A tyrosine on a loop of the target, magnesium chelatase from Cyanophyceae, was the landmark of this site, with aromatic residues from the starting nanobody's framework gathered around it.

Target sequence: MDNWIYEDTNETFIKDEEMQKRLMNLNPHSFRKIVSTLLEMNGRGYWETSEENLDRLRELYQEVENRIEGIE

Starting nanobody: QVQLQESGGGLVQAGGSLRLSCAVSGSISDINAMGWYRQAPGKQREFVASILSDGITLYRDSVKGRFTISRDNAKNTVYLQMNSLKPEDTAVYYCNALVLRGPRGSDRYDYWGQGTQVTVSS

Backbone model:
């Protein structure tokens, strides 16, 4: 399922909890891919954001990992 | 293995437009993010724009509203449409691909193009 998530500002996805819930429920593997990519881009210095946003991304990564492992 | 080839750079007057292209050898679906970075003489390379595999786009604040990143999966090509160009946009623009593989994305690979020069004259 291709999603229509389109973010033309740097931090809209991270701050939209309703979108996060929808995407995690619809396709948790794609959601994990999004979150892990954002974290890796930050780790390489390719993208900068606040520590608060990074903590949110780490939290989301743990949530989606738990959901994927719970399905198995 | 991913190889990247940029094109579309050149000389343009302030207020003008250019479209950069980044042709990818290999499948774009294997790539977690494609992006554009730029480096002006005497400055560090800086982020410009990125598009993730699911279509999420990210922009540097100074280019937001002027630049648009997009992807054509049929052509394995990522574009940067650059409008309302300013002299401070002058730089070499590089295409980058980020690939994460392995358990929990532990295998992390970057691929870079050779760069294309963009020069904006006043």
């Amino acid at each position: 399922m291709d999603n229509w998530i389109y973010e033309d500002t740097n931090e809209t996805f991270i701050k939209d909890e309703e979108m996060q819930k929808r995407l995690m429920n619809l396709n948790p593997h794609s959601f994990r891919k999004i979150v892990s990519t954002l974290l890796e881009m930050n780790g390489r210095g390719y993208w900068e954001t606040s520590e608060e946003n990074l903590d949110r991304l780490r939290e989301l990564y743990q949530e989606v990992e738990n959901r994927i492992e719970g399905i198995e | 293995q991913v190889q990247l080839q940029e094109s579309g750079g050149g000389l343009v007057q302030a207020g003008g437009s250019l479209r950069l292209s980044c042709a990818v050898s290999g499948s774009i679906s294997d790539i977690n993010a494609m992006g554009w970075y730029r480096q002006a003489p005497g400055k560090q390379r800086e982020f410009v724009a990125s598009i993730l595999s699911d279509g999420i786009t990210l922009y540097r604040d100074s280019v937001k509203g002027r630049f648009t990143i997009s992807r054509d999966n049929a052509k394995n090509t990522v574009y940067l449409q650059m409008n309302s160009l300013k002299p401070e946009d002058t730089a070499v623009y590089y295409c980058n691909a980020l690939v994460l593989r392995g358990p929990r994305g532990s295998d992390r690979y970057d691929y870079w193009g050779q760069g294309t020069q963009v020069t904006v004259s006043s």

All structures here were predicted, and each effect reflects a computed assessment of the interface, with nothing measured. Numbering is sequential along each chain, not by an antibody scheme. The landmark was target Tyr46, met by binder Tyr37, Phe47 and Trp112, while the CDRs covered the target helix running from Ser30 to Arg44.

Trial 1 was Asp110Leu in CDR3, where the aspartate had formed a salt bridge with target Arg44 and a hydrogen bond to Tyr46. Predicted binding went down. The variant could not be placed reliably, but leucine can make neither interaction, so the position probably preferred a polar side chain.

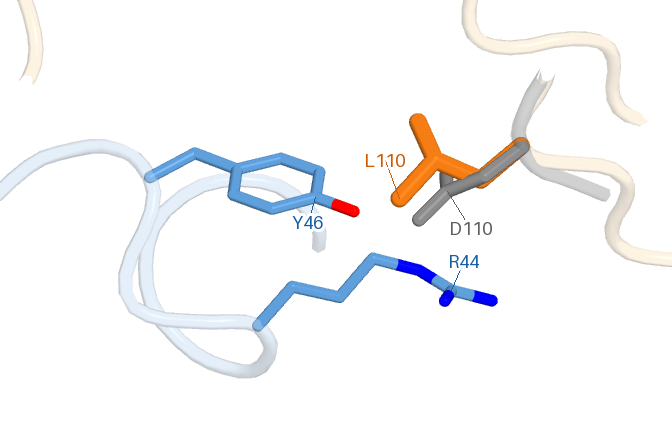
Asp110Leu laid onto the earlier design's pose, with the old side chain gray, the new one orange, and target Arg44 and Tyr46 blue. These views use one predicted model apiece and draw its polar contacts as dashes; the text goes by what most predictions agree on, which may be fewer bonds.

Trial 2 was Asn32Asp/Asp110Tyr. Asn32 in CDR1 had hydrogen-bonded to target Thr37, and Asp110 had engaged target Arg44 and Tyr46. Carrying both, the binder was predicted to bind worse than the starting design. No dependable structure emerged, and either the new charge at 32 or the bulk at 110 could have been responsible.

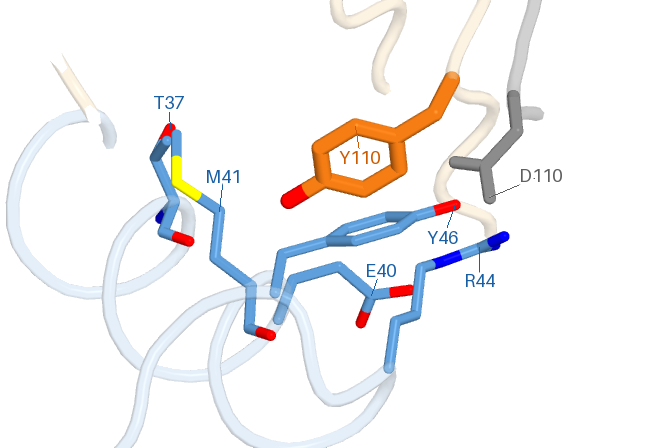
Asp110Tyr with target Glu40, Met41, Arg44 and Tyr46.

Trial 3, Leu58Ala, changed a CDR2 leucine that lay against target Asn10, Met41 and Trp47. Where it was made, modelled affinity slipped. The binding geometry was uncertain, but alanine was probably too short to cover the nonpolar methionine and tryptophan.

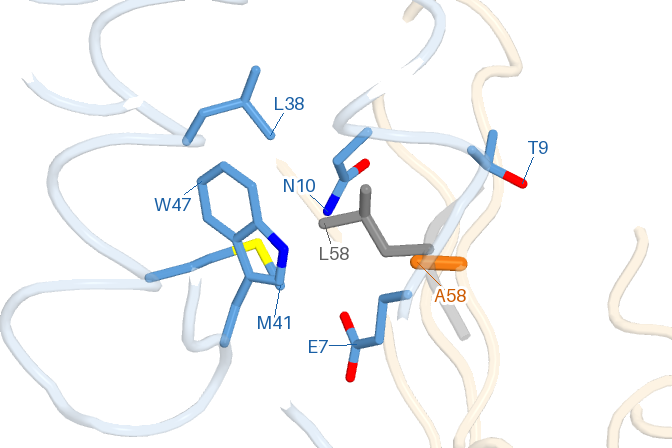
Leu58Ala with target Asn10, Leu38, Met41 and Trp47.

Trial 4 was Ser53Leu/Tyr59Lys/Arg108Phe. In CDR2, Ser53 had hydrogen-bonded to target Lys33, and Tyr59 had grazed target Tyr6 and Asn10. In CDR3, Arg108 had made a salt bridge with target Glu40 and a backbone hydrogen bond to Arg44. Predicted binding stayed about level, and the starting design was kept. Phe108 retained the backbone bond and lay along target Ser36, Thr37 and Glu40, while Leu53 found no stable partner and Lys59 made only glancing contact. The new packing may have offset the lost polar bonds.

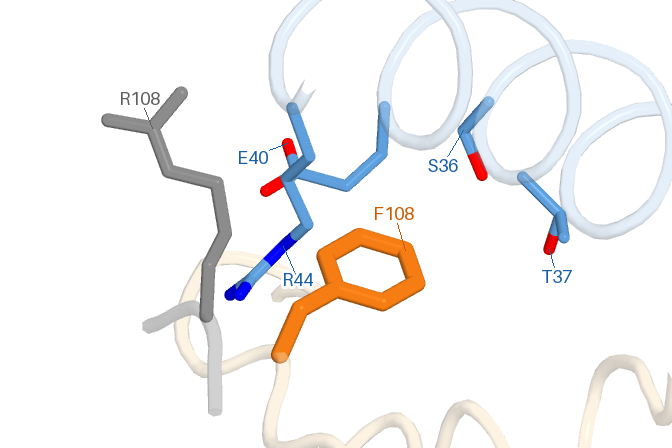
Arg108Phe with target Ser36, Thr37, Glu40 and Arg44.

Trial 5 was Asp54Glu/Ser106Thr/Arg108Phe. Asp54 in CDR2 had rested on target Ile34, Ser106 in CDR3 had no lasting contact, and Arg108 had paired with target Glu40. Carrying these, the binder was predicted to bind better, and it became the best design so far. Glu54, longer by a methylene, reached target Ser30 with a hydrogen bond and Lys33 with a salt bridge. Phe108 again lay along the helix, and Thr106 stayed free. The added reach at 54 plausibly helped, though no mutation was isolated.

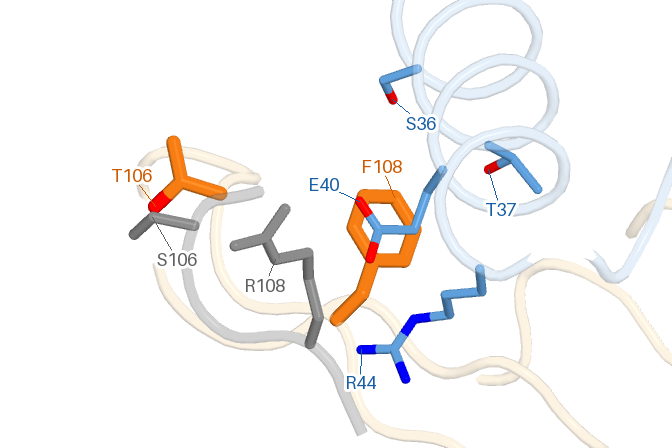
Arg108Phe and Ser106Thr with target Ser36, Thr37, Glu40 and Arg44.

Trial 6, Asn32Thr, replaced the asparagine that touched and hydrogen-bonded to target Thr37. Computed affinity climbed, and the mutation was carried forward. Thr32 made the same contacts, while target Lys33 gained a hydrogen bond from binder Ser53 and packing from Glu54. The compact, branched threonine may have settled the neighboring loop against the helix.

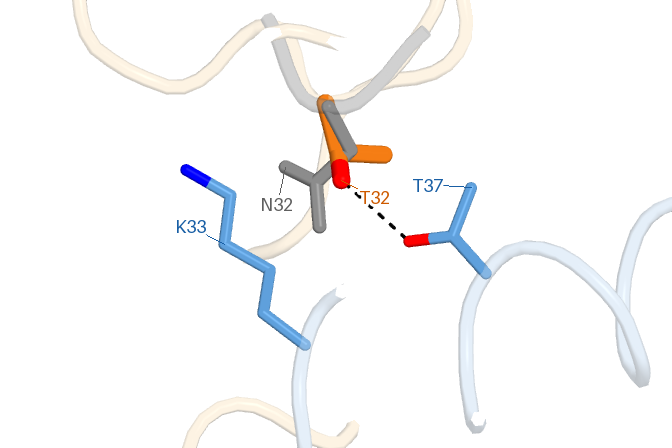
Asn32Thr with target Lys33 and Thr37.

Trial 7 was Leu52Phe/Phe108Leu. Leu52 in CDR2 had sat among target Ile34, Thr37 and Leu38, and Phe108 against target Ser36, Thr37 and Glu40. With this exchange, predicted binding went down. Phe52 kept the same partners, but Leu108 left target Ser36 and Thr37, touching Glu40 and Arg44. Target Lys33 also lost its bonds to binder Ser53 and Glu54. Poorer helix coverage or a CDR2 nudged by the larger ring could explain the decline.

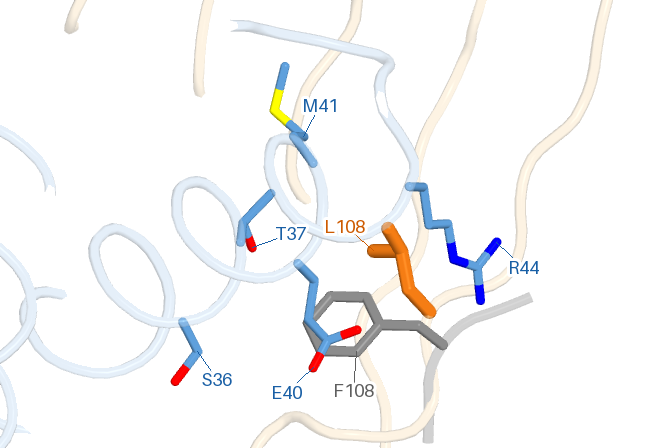
Phe108Leu with target Ser36, Thr37, Glu40 and Arg44.

Trial 8, Ser50Asp, altered a CDR2 serine that just brushed target Met41. Carrying it, the binder was predicted to bind far worse than the best design so far. No reliable placement was found. Burying a carboxylate beside a methionine, with no compensating charge, was a likely cost.

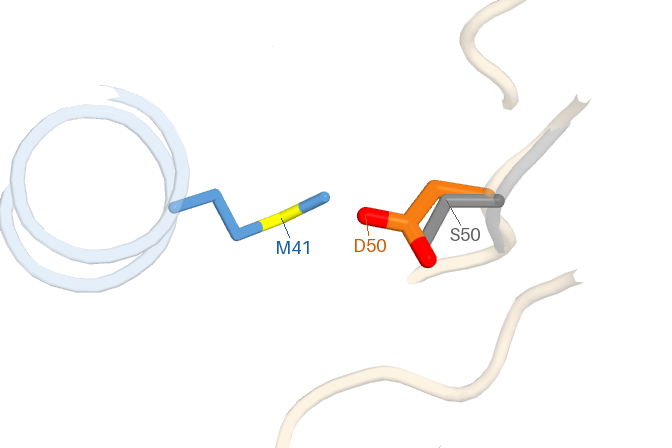
Ser50Asp laid onto the earlier design's pose, with target Met41.

Trial 9 was Thr32Asn/Leu58Ala. Thr32 had bonded to target Thr37, and Leu58 by now lay among target Thr9, Leu38, Met41 and Trp47. Where both were made, modelled affinity fell steeply. The complex was too uncertain to read, but the result agreed with trials 3 and 6, in which each incoming residue had been the poorer option.

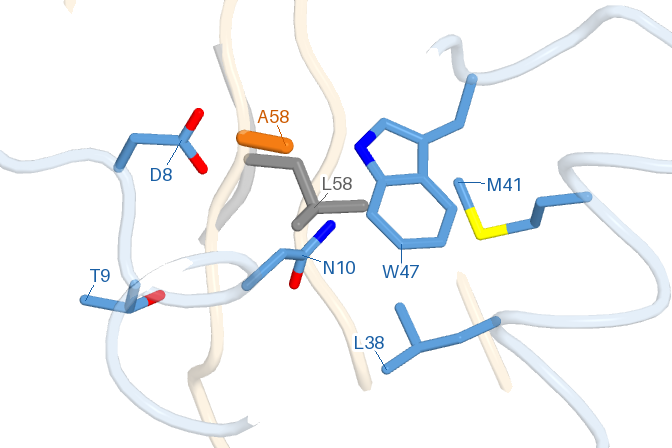
Leu58Ala with target Thr9, Leu38, Met41 and Trp47.

Trial 10 was Leu58Phe/Asn96Gly/Tyr109Phe. Leu58 had occupied that same patch, while in CDR3 Asn96 had skimmed target Tyr46 and Tyr109 had skimmed target Arg44. Predicted binding went down sharply, leaving no trustworthy geometry. A ring at 58 might have crowded the patch, or glycine might have loosened the base of CDR3.

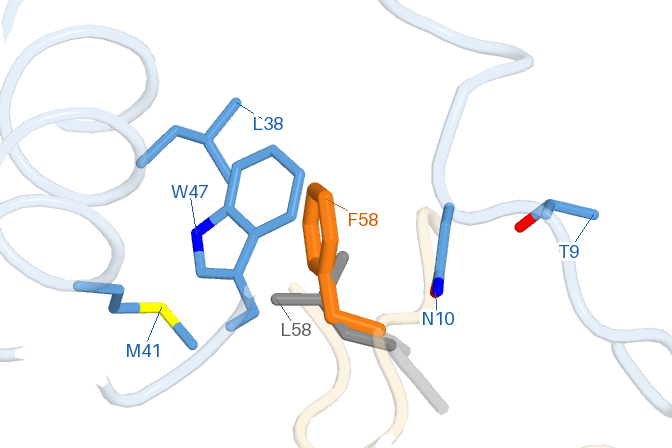
Leu58Phe with target Thr9, Leu38, Met41 and Trp47.

Trial 11 was Tyr109Phe alone, removing the hydroxyl from a residue at the fringe of target Arg44. Carrying it, the binder was expected to bind like the best design so far, and the mutation was not kept. Phe109 remained peripheral, although a backbone bond between binder Thr57 and target Asp8 disappeared. This pointed to the other mutations, or the combination, as the trouble in trial 10.

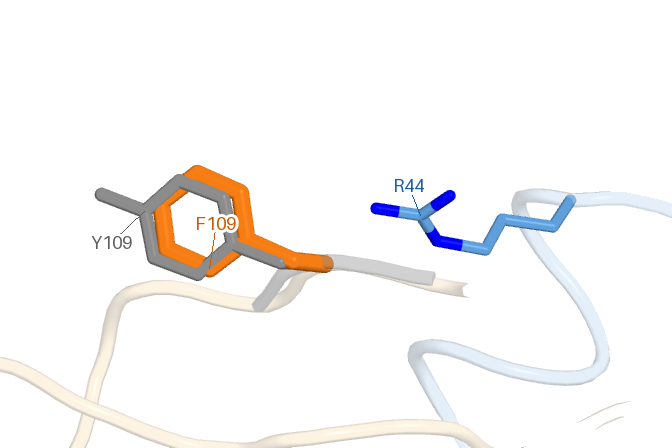
Tyr109Phe with target Arg44.

Trial 12 was Leu52Pro/Gly55Asp/Leu58Tyr, all in CDR2. The leucines had covered target Ile34, Leu38, Met41 and their neighbors, and Gly55 had lightly touched target Tyr6. Where these were made, computed affinity dropped a long way. Without a credible structure the causes could not be separated, but proline could have distorted the loop, and both leucines were gone from the nonpolar face.

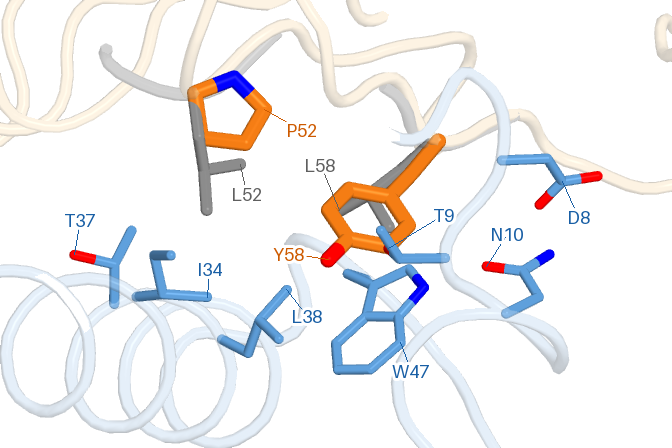
Leu58Tyr and Leu52Pro laid onto the earlier design's pose, with target Thr9, Ile34, Thr37, Leu38 and Trp47.

Trial 13 was Thr32Asn/Phe108Tyr/Tyr109Glu. Thr32 and Phe108 had both leaned on target Thr37, and Tyr109 had grazed target Arg44. Predicted binding went down. Tyr108 added hydrogen bonds to target Ser36 and Thr37, Asn32 kept its hydrogen bond but lost its packing, and Glu109 stayed marginal. Undoing trial 6 probably contributed, and the extra hydrogen bonds did not rescue the combination.

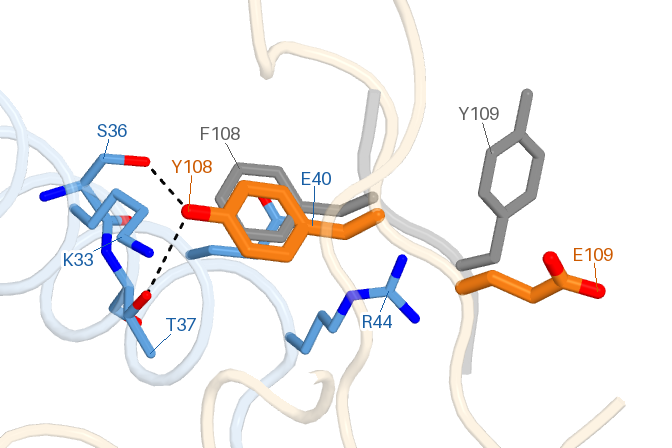
Phe108Tyr and Tyr109Glu with target Ser36, Thr37, Glu40 and Arg44.

Trial 14 was Ser50Asp/Ile56Thr/Leu58Ala. Ser50 had bordered target Met41, Ile56 in CDR2 had lain against target Tyr6, Thr9 and Ile34, and Leu58 had filled the patch by target Trp47. Carrying these, the binder was predicted to bind far worse than the best design so far, and its position was unresolved. Ser50Asp and Leu58Ala had each hurt alone, so little could be inferred about Ile56Thr.

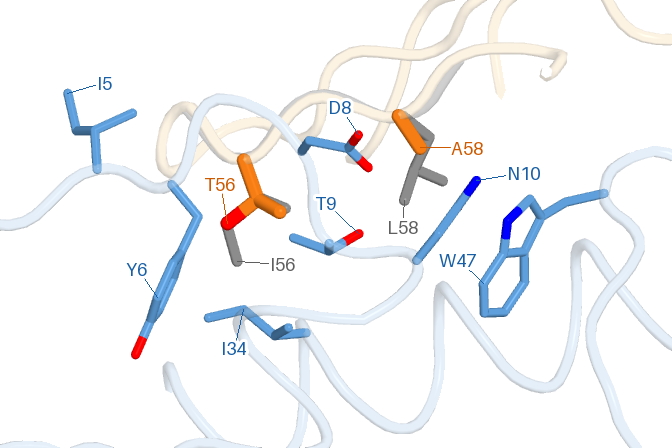
Leu58Ala and Ile56Thr laid onto the earlier design's pose, with target Tyr6, Thr9, Ile34 and Trp47.

Trial 15 was Ser53Tyr/Leu58Val/Tyr59Leu. Ser53 had bonded to target Lys33, Leu58 had touched target Thr9, Leu38, Met41 and Trp47, and Tyr59 had made a backbone hydrogen bond to target Asn10. Modelled affinity slipped. Tyr53 rested on the lysine without the hydrogen bond, Val58 reached only the tryptophan, and Leu59 had no persistent contact. Valine's short reach echoed the alanine result, though the other losses may have mattered too.

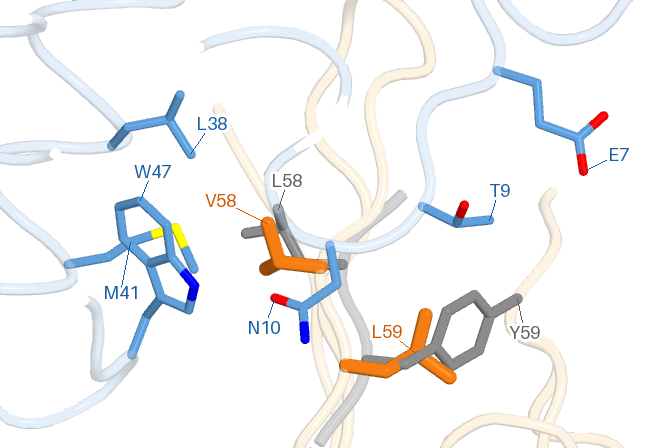
Leu58Val and Tyr59Leu with target Asn10, Leu38, Met41 and Trp47.

Trial 16, Thr57Asp, changed a CDR2 residue hydrogen-bonded to the target backbone from Tyr6 to Thr9. Predicted binding stayed put, and threonine was retained. Asp57 only brushed target Thr9 and Asn10. The contacts did not explain why losing those bonds cost so little.

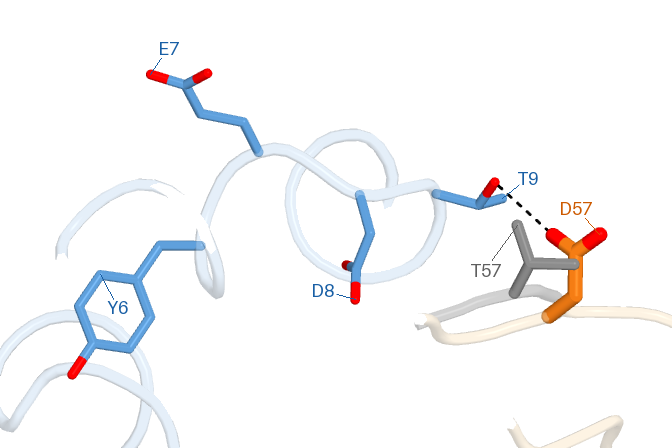
Thr57Asp with target Tyr6, Glu7, Asp8 and Thr9.

Trial 17, Thr32Ile, replaced the threonine hydrogen-bonded to target Thr37. Carrying it, the binder was expected to bind far worse than the best design so far. Ile32 still touched that residue but made no hydrogen bond, and target Lys33 lost its bonds to binder Ser53 and Glu54. Since isoleucine is also branched, threonine's advantage probably lay in its hydroxyl and smaller size.

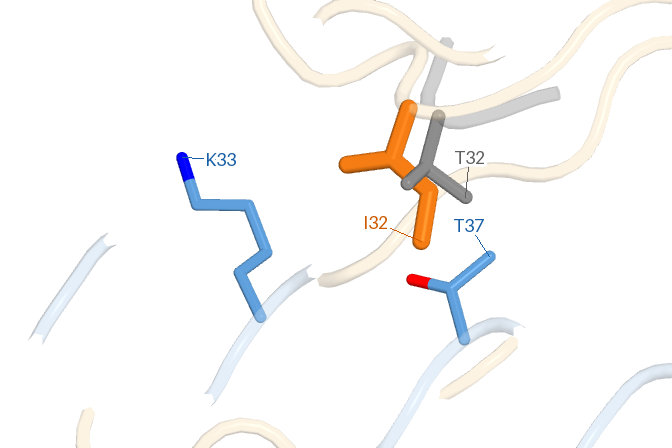
Thr32Ile with target Lys33 and Thr37.

Trial 18 was Ser53Leu/Asp110Ser. Ser53 had hydrogen-bonded to target Lys33, and Asp110 had held target Arg44 by a salt bridge and Tyr46 by a hydrogen bond. Where both were made, predicted affinity climbed steeply, and the pair was kept. Leu53 lay against target Lys33 and Ile34, while Ser110 preserved the bond to target Tyr46 without the salt bridge. Binder Glu54 traded its own salt bridge for packing against target Leu23 and Ser30, and binder Leu98 reached target Tyr46. Added nonpolar contact and a small polar residue at 110 may both have helped, but neither mutation was tried alone.

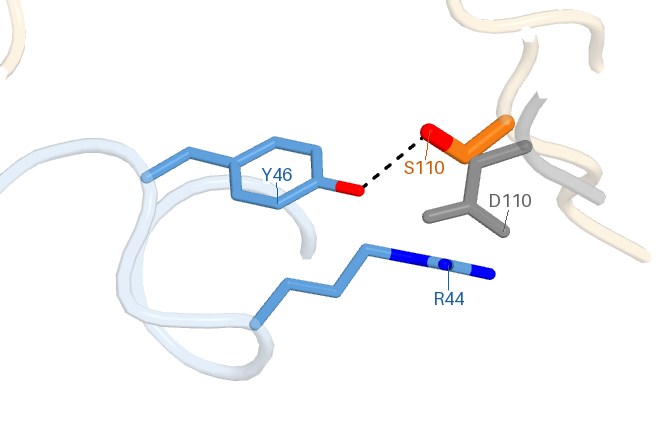
Asp110Ser with target Arg44 and Tyr46.

The best design overall came from trial 18. It carried Asn32Thr/Ser53Leu/Asp54Glu/Ser106Thr/Arg108Phe/Asp110Ser, had a confidently modelled interface, and was predicted to bind far better than the start.

Final sequence: QVQLQESGGGLVQAGGSLRLSCAVSGSISDITAMGWYRQAPGKQREFVASILLEGITLYRDSVKGRFTISRDNAKNTVYLQMNSLKPEDTAVYYCNALVLRGPRGTDFYSYWGQGTQVTVSS

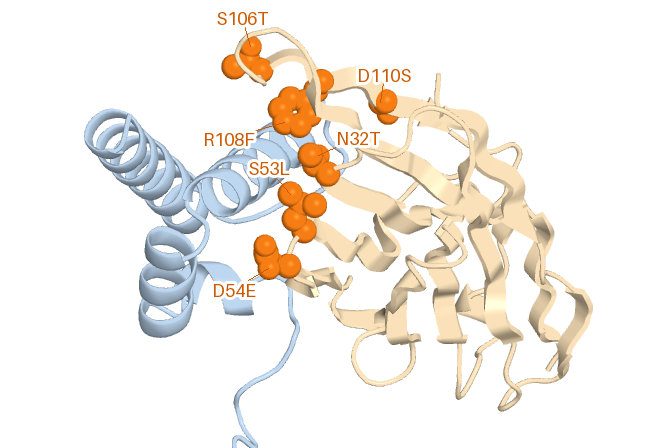
The whole final complex, with the target pale blue, the binder pale orange, and side chains that differ from the start as orange spheres.

For this target, the predictions favored an aliphatic CDR2 face, with binder Leu52, Leu53, Ile56 and Leu58 covering target Phe13, Ile34, Leu38, Met41 and Trp47. Leu58 had the strongest support, since every variant that replaced it fared worse, although only alanine was tested alone. Along the helix, they favored threonine at binder position 32 for its hydrogen bond to target Thr37. They also favored, as part of a combination, glutamate at 54 reaching target Ser30 and phenylalanine at 108 lying over target Ser36, Thr37 and Glu40. Target Tyr46 was best served by binder Tyr37, Leu98 and Trp112 around it and a small hydrogen-bonding residue at 110.

The predictions argued against aspartate at binder position 50, a shortened side chain at 58, and a bulky nonpolar residue at 32 or 110. Salt bridges appeared dispensable: the most favored design had none across the interface, relying on close packing and well-placed hydrogen bonds.